# Antibody Fv variants against a Nocardiaceae HTH arsR-type domain-containing protein

Target, an HTH arsR-type domain-containing protein from Nocardiaceae: MTTATERIGRAITAGGPDVTGKSPLAYSGGVSEGTDPGEVFRALADPTRRVILDELAERDGQTLFELCGRLTMRHQLSSTRQAISQHLDVLSGAGLVRTSREGRYKFHYLNREPLRNLTDRWLKE

Starting Fv, numbered sequentially along each chain: VH: EVQLVESGGGLVQPGGSLRLSCAASGFGYSFALMHWVRQAPGKGLEWVAVVTTDGTGTNYADSVKGRFTISADTSKNTAYLQMNSLRAEDTAVYYCSRDDDDFDKPRFYWGQGTLVTVSS VL: DIQMTQSPSSLSASVGDRVTITCRASQDIGNYLAWYQQKPGKAPKLLIYSANPLESGVPSRFSGSRSGTDFTLTISSLQPEDFATYYCQQYYYFGVLLTFGQGTKVEIK

Co-folded model of the target and the binder:
Amino acid sequence: MTTATERIGRAITAGGPDVTGKSPLAYSGGVSEGTDPGEVFRALADPTRRVILDELAERDGQTLFELCGRLTMRHQLSSTRQAISQHLDVLSGAGLVRTSREGRYKFHYLNREPLRNLTDRWLKE
Amino acid sequence: EVQLVESGGGLVQPGGSLRLSCAASGFGYSFALMHWVRQAPGKGLEWVAVVTTDGTGTNYADSVKGRFTISADTSKNTAYLQMNSLRAEDTAVYYCSRDDDDFDKPRFYWGQGTLVTVSS
Amino acid sequence: DIQMTQSPSSLSASVGDRVTITCRASQDIGNYLAWYQQKPGKAPKLLIYSANPLESGVPSRFSGSRSGTDFTLTISSLQPEDFATYYCQQYYYFGVLLTFGQGTKVEIK
Repeated sequence: MTTATERIGRAITAGGPDVTGKSPLAYSGGVSEGTDPGEVFRALADPTRRVILDELAERDGQTLFELCGRLTMRHQLSSTRQAISQHLDVLSGAGLVRTSREGRYKFHYLNREPLRNLTDRWLKE
Repeated sequence: EVQLVESGGGLVQPGGSLRLSCAASGFGYSFALMHWVRQAPGKGLEWVAVVTTDGTGTNYADSVKGRFTISADTSKNTAYLQMNSLRAEDTAVYYCSRDDDDFDKPRFYWGQGTLVTVSS
Repeated sequence: DIQMTQSPSSLSASVGDRVTITCRASQDIGNYLAWYQQKPGKAPKLLIYSANPLESGVPSRFSGSRSGTDFTLTISSLQPEDFATYYCQQYYYFGVLLTFGQGTKVEIK
């Protein structure tokens, strides 16, 4: 049950082991604590990814199957499992989603910290 | 051990109604898609309807839209198919199928079926 | 809608024969195709998911393949317990829109 995950070479289990220090992105500006602001903006640009974040904000800790089901059946989004999984990979790479494996299930959680860091920059106390 | 048990089939006149139940037991994670799939005598498999186990999303085959209603009761781990305005061509064995899987492969579980006969 | 065209509708074969059943999708469905075996009076039994991997407990004489929108189920050496009806099933849109091929009855010659 773990072979596909281990064949990828790194489990999508948390935002912590994400690659940091990637090359500068199109969004320039100040220094961001933690996540590259350009990756966050690119991740948020897609409407489906914003709906995924909305779902996780309403109900945190969902499996890929549950997200696919809720996106398809509640939000009328026509998508494959692979397409939703790719969106989750982008969100994880931006630090907006982290995962935790419990038994045979992988749960996805909203991580608000990159959003807070981004907004703090222009909405300082 | 996982199990799906259909019930509620029987003999009914054209224009009549029946309600089918599919009770699920032994499943660990509770979110799934619950399907009804039917098979007329000597014929192939035909998908009928789907509901999310939380009851919030549904979809139907064109052949049954407006006549059939699928629902779910999370507290009883049960999906229902309310069949109204029944026709002779609705005669079939009705199977319940549960689709759950998170990552590595889809899992399609099937019940044993319940017979619906629409005849005068 | 996605339509699945399955052929042949029936075939006669002897124990030990190589049997090939095909299914064509009306559009690209990737590998989102399953094969089922059904015996009279029984529910369908999953044989193959995602076009080629075998479900647990399925004998290795069964195999699946894909070429574009054409999918093939092969039984390399037919056994007495393999006389049944076989169905393909697409689940491309996350399993909320399912369609089945019309079935292939494999009969004893």

Every effect reported here rests on a model's assessment of a predicted interface, so structures and outcomes alike are computed rather than measured.

## Variant 1: heavy L33G + light Y93V

In the starting design, heavy L33 in CDR-H1 rests against target F65, while light Y93 in CDR-L3 only grazes target S78 and S79. Predicted affinity decreases. The variant cannot be placed reliably, so its contacts are unknown. Glycine may leave target F65 less covered, but the light-chain change could also be responsible.

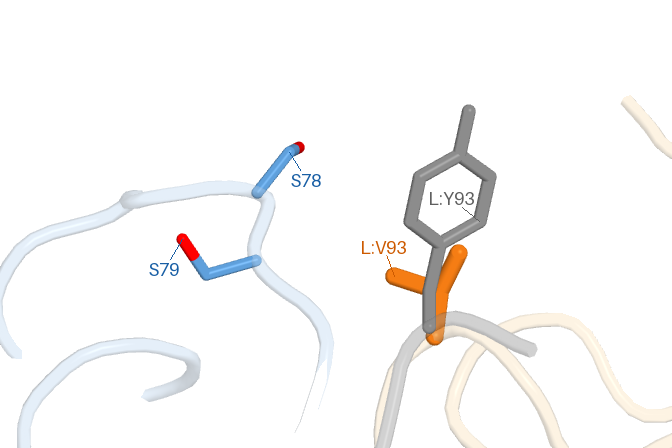
Light Y93V is overlaid on the earlier pose near target S78 and S79, with the old side chain gray, the new one orange and target residues blue. In every panel, a dashed line is a polar contact in that particular model; a bond that most other predictions lack is treated as absent in the text.

## Variant 2: heavy L33Y + D102H + D104L

Heavy L33 contacts target F65. In CDR-H3, heavy D102 lies against target T63 and L64 and hydrogen-bonds to the backbone of L64 and F65, whereas heavy D104 has no steady partner. The variant is a much poorer predicted binder, with no dependable pose. Histidine may disrupt the aspartate's backbone hydrogen bonds, although no change is isolated.

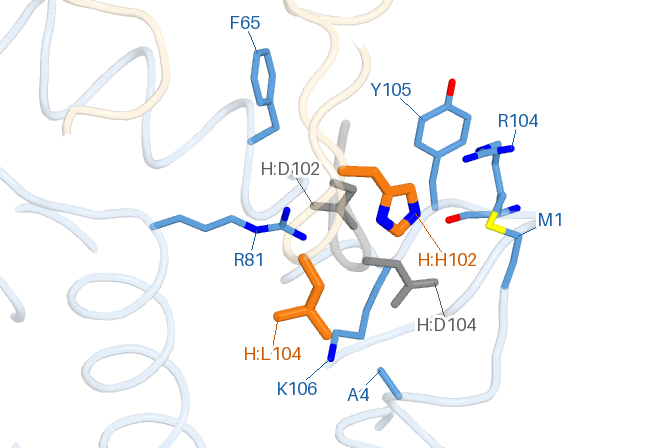
Heavy D102H + D104L are overlaid on the earlier pose near target F65, R81, R104 and Y105.

## Variant 3: heavy G57E + D100E

Heavy G57 in CDR-H2 brushes target M73, and heavy D100 in CDR-H3 brushes target F65. Predicted affinity is essentially unchanged, and the changes are not kept. In a shifted pose, heavy E57 meets target M73 and forms a salt bridge with target R74. Heavy T56 loses its contact with that arginine, which may offset the gain.

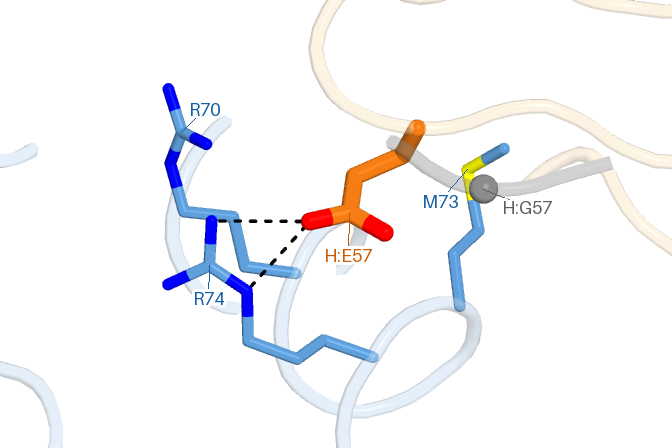
Heavy G57E is shown with target R70, M73 and R74.

## Variant 4: heavy D102E + D104R + P106S

Within CDR-H3, heavy D102 engages target T63 to F65, heavy D104 has no stable contact, and heavy P106 skims target R81. The combination is predicted to be harmless but brings no gain, so the starting design stays. Heavy E102 gives up the backbone hydrogen bonds and only grazes target R104, and heavy L33 loses its packing against target F65. Heavy R107 no longer lies close to target R104, and relief of that repulsion may compensate.

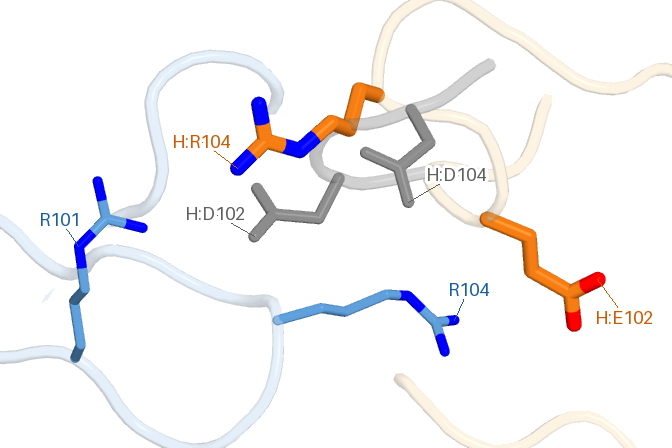
Heavy D102E + D104R are shown near target R101 and R104, with the old binder overlaid on the new pose.

## Variant 5: heavy G57N + D101Y + D102E

Heavy G57 lightly touches target M73, heavy D101 skirts target F65, R81 and R104, and heavy D102 bonds to the target backbone. This variant ranks far lower, and its placement is uncertain. Since variant 4 tolerates heavy D102E, a plausible cause is the replacement of acidic heavy D101 with a bulky ring beside two target arginines.

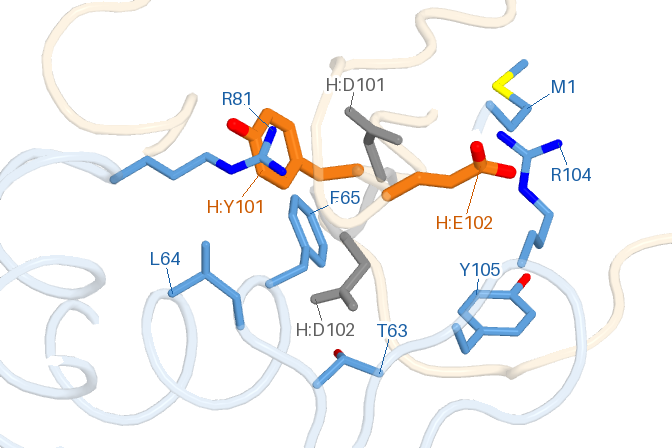
Heavy D101Y + D102E are overlaid on the earlier pose near target T63, L64, F65, R81 and R104.

## Variant 6: heavy D102E + heavy K105Y + light F94Y

Heavy D102 engages target T63 to F65, heavy K105 has no lasting contact, and light F94 in CDR-L3 covers target F65, C68 and G69. Predicted affinity is lower, and no trustworthy pose emerges. The added hydroxyl of light Y94 may fit poorly against this largely nonpolar helix face, though the other changes could contribute.

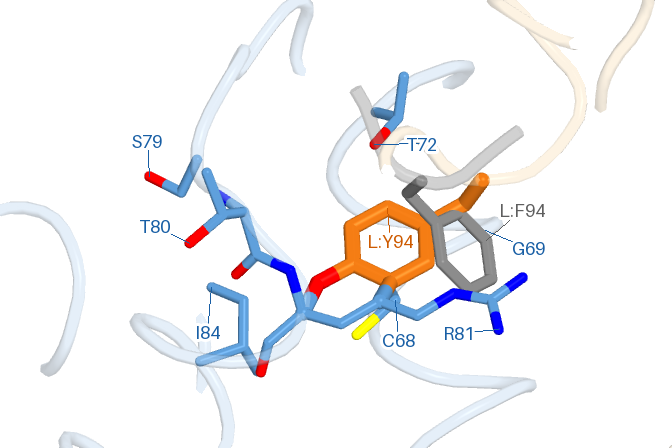
Light F94Y is shown with target C68, G69, T72 and R81.

## Variant 7: heavy D104K + light Y93G

Heavy D104 lacks a regular partner, and light Y93 just reaches target S78 and S79. The variant ranks about level with the starting design, which remains the best design so far. Heavy K104 also finds no partner, light G93 grazes target T72, and light F94 loses its packing against target F65 and G69. Neither replaced side chain appears essential at this stage.

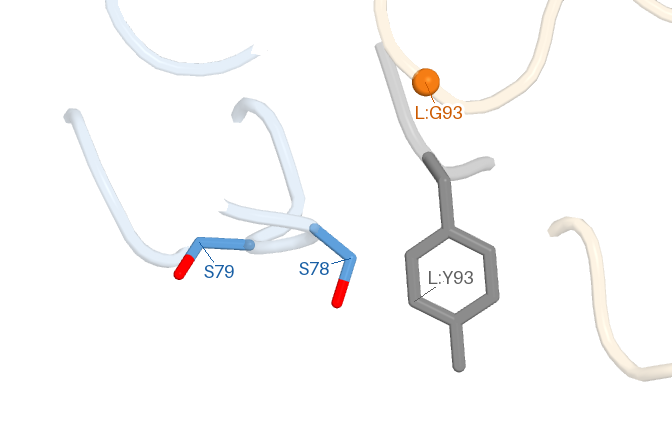
Light Y93G is shown with target S78 and S79.

## Variant 8: heavy F103D + P106D

In CDR-H3, heavy F103 leans on target K106, and heavy P106 makes marginal contact with target R81. Predicted affinity increases, and both changes are carried forward. The pose shifts, with salt bridges from heavy D103 to target R101 and from heavy D106 to target R81. Heavy R107 also moves away from target R104. A more acidic loop probably complements this arginine-rich surface, although the two contributions cannot be separated.

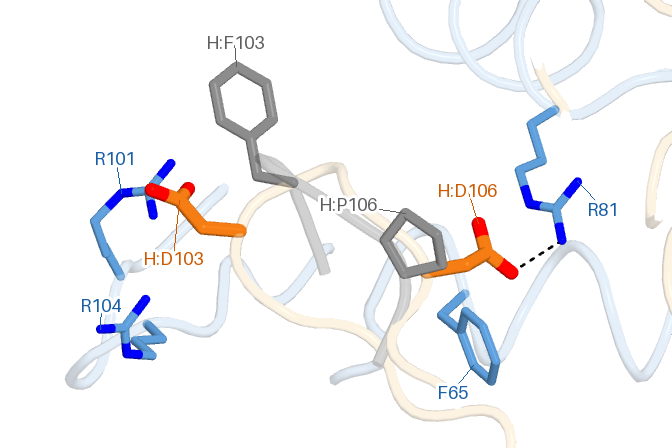
Heavy F103D + P106D are shown near target F65, R81, R101 and R104, with the old binder overlaid on the new pose.

## Variant 9: heavy T52L + heavy D102E + light Y92F

Heavy T52 in CDR-H2 contacts target M73, heavy D102 now pairs with target R104, and light Y92 in CDR-L3 rests on target T80. The variant is a far better predicted binder and becomes the best design so far.

As the pose adjusts, heavy L52 spans target G69 and M73, and heavy E102 keeps the salt bridge while reaching target Y105. Light F92 retains target T80, and heavy D100 gains a hydrogen bond to target Y105. Leucine's nonpolar surface and glutamate's longer reach may both help, but heavy D102E also occurs in earlier variants that bring no gain.

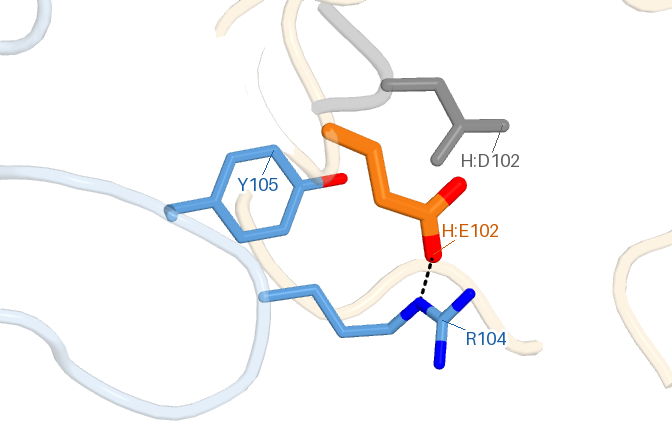
Heavy D102E is shown with target R104 and Y105.

## Variant 10: heavy T56G + heavy D100F + light F94Y

Heavy T56 in CDR-H2 touches target M73, heavy D100 hydrogen-bonds to target Y105, and light F94 sits against target F65, C68, G69 and R81. Predicted affinity decreases sharply, and the binding geometry is unresolved. Phenylalanine cannot supply the aspartate's hydrogen bond, and light F94Y again accompanies a loss, so either could be involved.

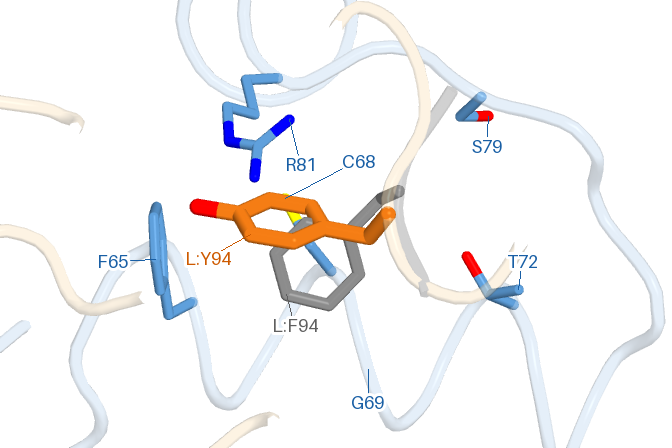
Light F94Y is overlaid on the earlier pose near target F65, C68, G69 and R81.

## Variant 11: heavy D100I + light Y91E

Heavy D100 bonds to target Y105, and the backbone of light Y91 in CDR-L3 hydrogen-bonds to target R81. The pair is predicted to be very harmful. In the altered pose, heavy I100 merely brushes target F65, light E91 has no steady contact, and heavy D99 loses its salt bridge with target R81. Disruption of these polar links is a likely cause. Adding an acid near an arginine does not ensure that they pair.

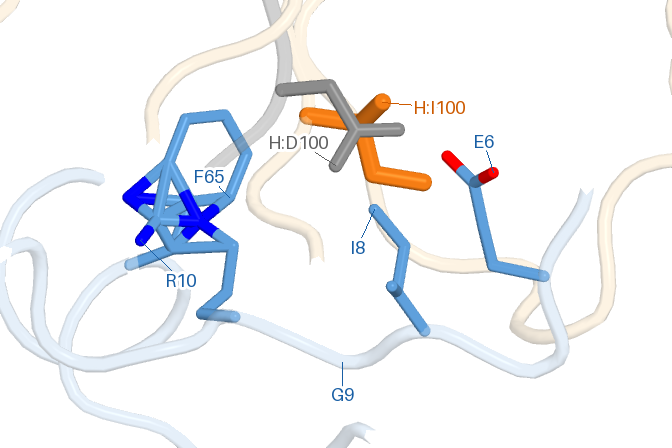
Heavy D100I is shown near target I8, G9, R10 and F65, with the old binder overlaid on the new pose.

## Variant 12: heavy L33Y + heavy T58S + light F94P

Heavy L33 now only skims target F65, heavy T58 in CDR-H2 grazes target M73, and light F94 covers target F65, C68, G69 and R81. Predicted affinity is higher, and all three changes are kept.

Heavy Y33 lies against target F65 and G69 and hydrogen-bonds to their backbone. Light P94 retains target C68 and R81 while its backbone bonds to target T72, and heavy S58 stays peripheral. The shifted pose also brings heavy Y29 and S30 onto target R7. Tyrosine may take over helix surface vacated by light F94, which could explain why heavy L33Y fares differently here than in variant 2.

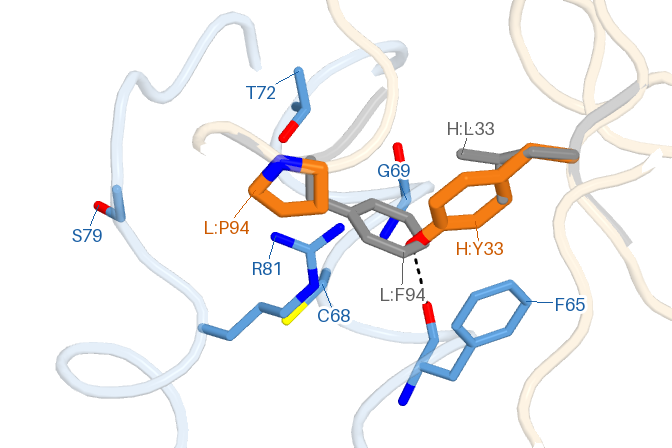
Light F94P + heavy L33Y are shown near target F65, C68, G69, T72 and R81, with the old binder overlaid on the new pose.

## Variant 13: heavy G28I + T56S + S58M

Heavy G28 in CDR-H1 lightly touches target R7, I8, G9 and Y105. Heavy T56 contacts target R59 and hydrogen-bonds to target R70, while heavy S58 grazes target M73. The variant ranks far below the best design so far. Heavy I28 and M58 make only glancing contacts, and heavy S56 keeps the hydrogen bond without packing against target R59. Heavy F31 loses target R70, yet new salt bridges form elsewhere, so the contacts do not fully explain the decline.

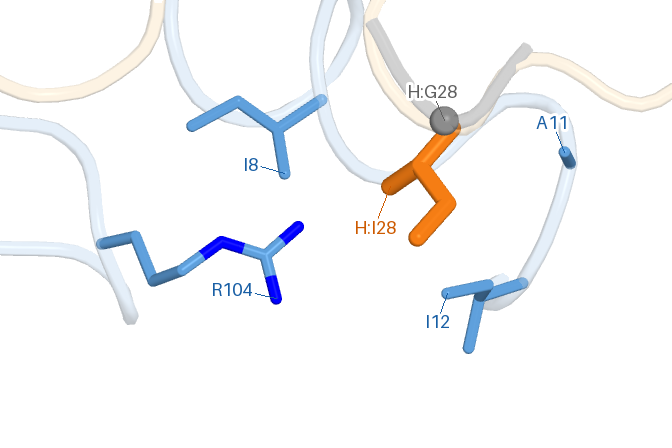
Heavy G28I is shown with target I8, A11, I12 and R104.

## Variant 14: heavy D54F + light G95R

Heavy D54 in CDR-H2 forms a salt bridge with target R70, and light G95 in CDR-L3 brushes target T72 and M73. Predicted affinity is much lower. Heavy F54 rests on target R59, and light R95 meets target F65 close to the positive charge of target R81. The pose moves, costing CDR-H1 contacts with target R7 and I8. The lost ion pair and added repulsion probably both matter.

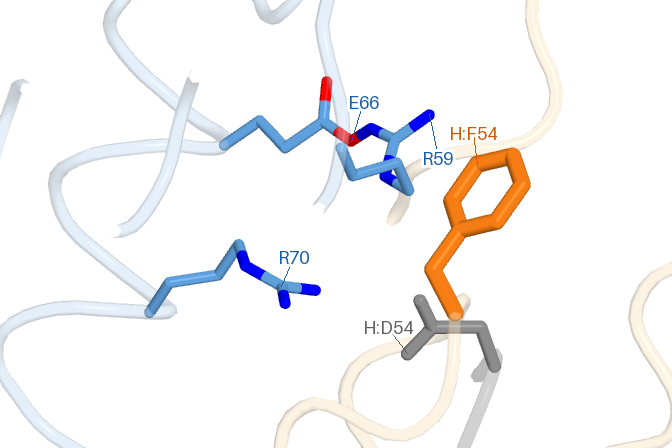
Heavy D54F is shown with target R59, E66 and R70.

## Variant 15: heavy T56L + heavy D100N + light G95S

Heavy T56 touches target R59 and bonds to target R70. Heavy D100 now just reaches target F65, and light G95 skims target T72 and M73. Together the changes are predicted to be strongly harmful. Heavy L56 trades the bond to target R70 for a backbone bond to target R74, while heavy N100 and light S95 settle against target F65 and M73, respectively. Heavy D106 and light F92 lose their polar links to target R81, which likely outweighs the added packing.

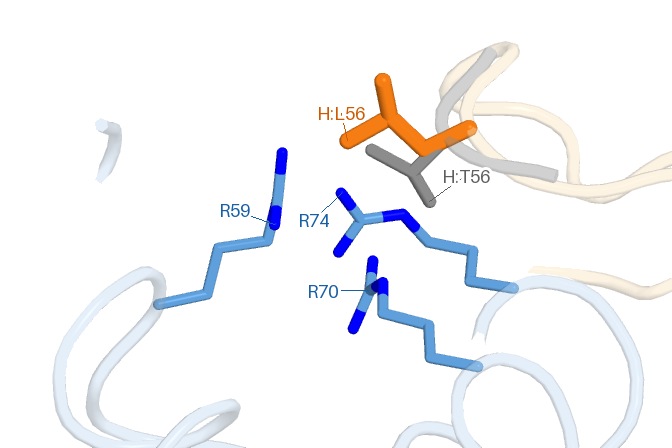
Heavy T56L is shown with target R59, R70 and R74.

## Final design and target preferences

Variant 12 is the best design overall, with far higher predicted affinity than the start and a confidently modelled interface. It carries heavy L33Y + T52L + T58S + D102E + F103D + P106D and light Y92F + F94P.

Final sequence: VH: EVQLVESGGGLVQPGGSLRLSCAASGFGYSFAYMHWVRQAPGKGLEWVAVVLTDGTGSNYADSVKGRFTISADTSKNTAYLQMNSLRAEDTAVYYCSRDDDEDDKDRFYWGQGTLVTVSS VL: DIQMTQSPSSLSASVGDRVTITCRASQDIGNYLAWYQQKPGKAPKLLIYSANPLESGVPSRFSGSRSGTDFTLTISSLQPEDFATYYCQQYFYPGVLLTFGQGTKVEIK

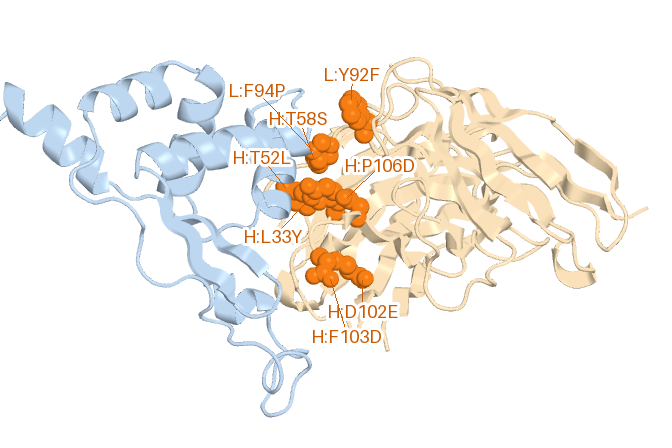
The whole final complex shows the target in pale blue and the binder in pale orange, with side chains that differ from the start as orange spheres.

The predictions favor aromatic and nonpolar cover along the target helix from F65 to M73. Heavy F31, Y33, V50 and L52 provide it together with the compact light P94 and V96, and the tyrosine adds hydrogen bonds to the target backbone. Further rings hold the flanks, with heavy Y29 against target R7, I8, Y105 and F107, and light F92 and Y93 along the target loop from S78 to T80.

They also favor acidic and polar partners for the target's arginines. Heavy D54 and T56 serve target R70, while heavy D106 and the backbones of light Y91 and F92 hold target R81. Heavy E102 and D103 form salt bridges when introduced but are not among the final model's main contacts.

Because all changes come in combinations, the cautions are tentative. The predictions argue against a positive charge near target R81, tyrosine at light 94, and replacing light G95 or heavy T56. They likewise disfavor removing the acid at heavy 54, 100 or 101, even where the replacement offers new packing.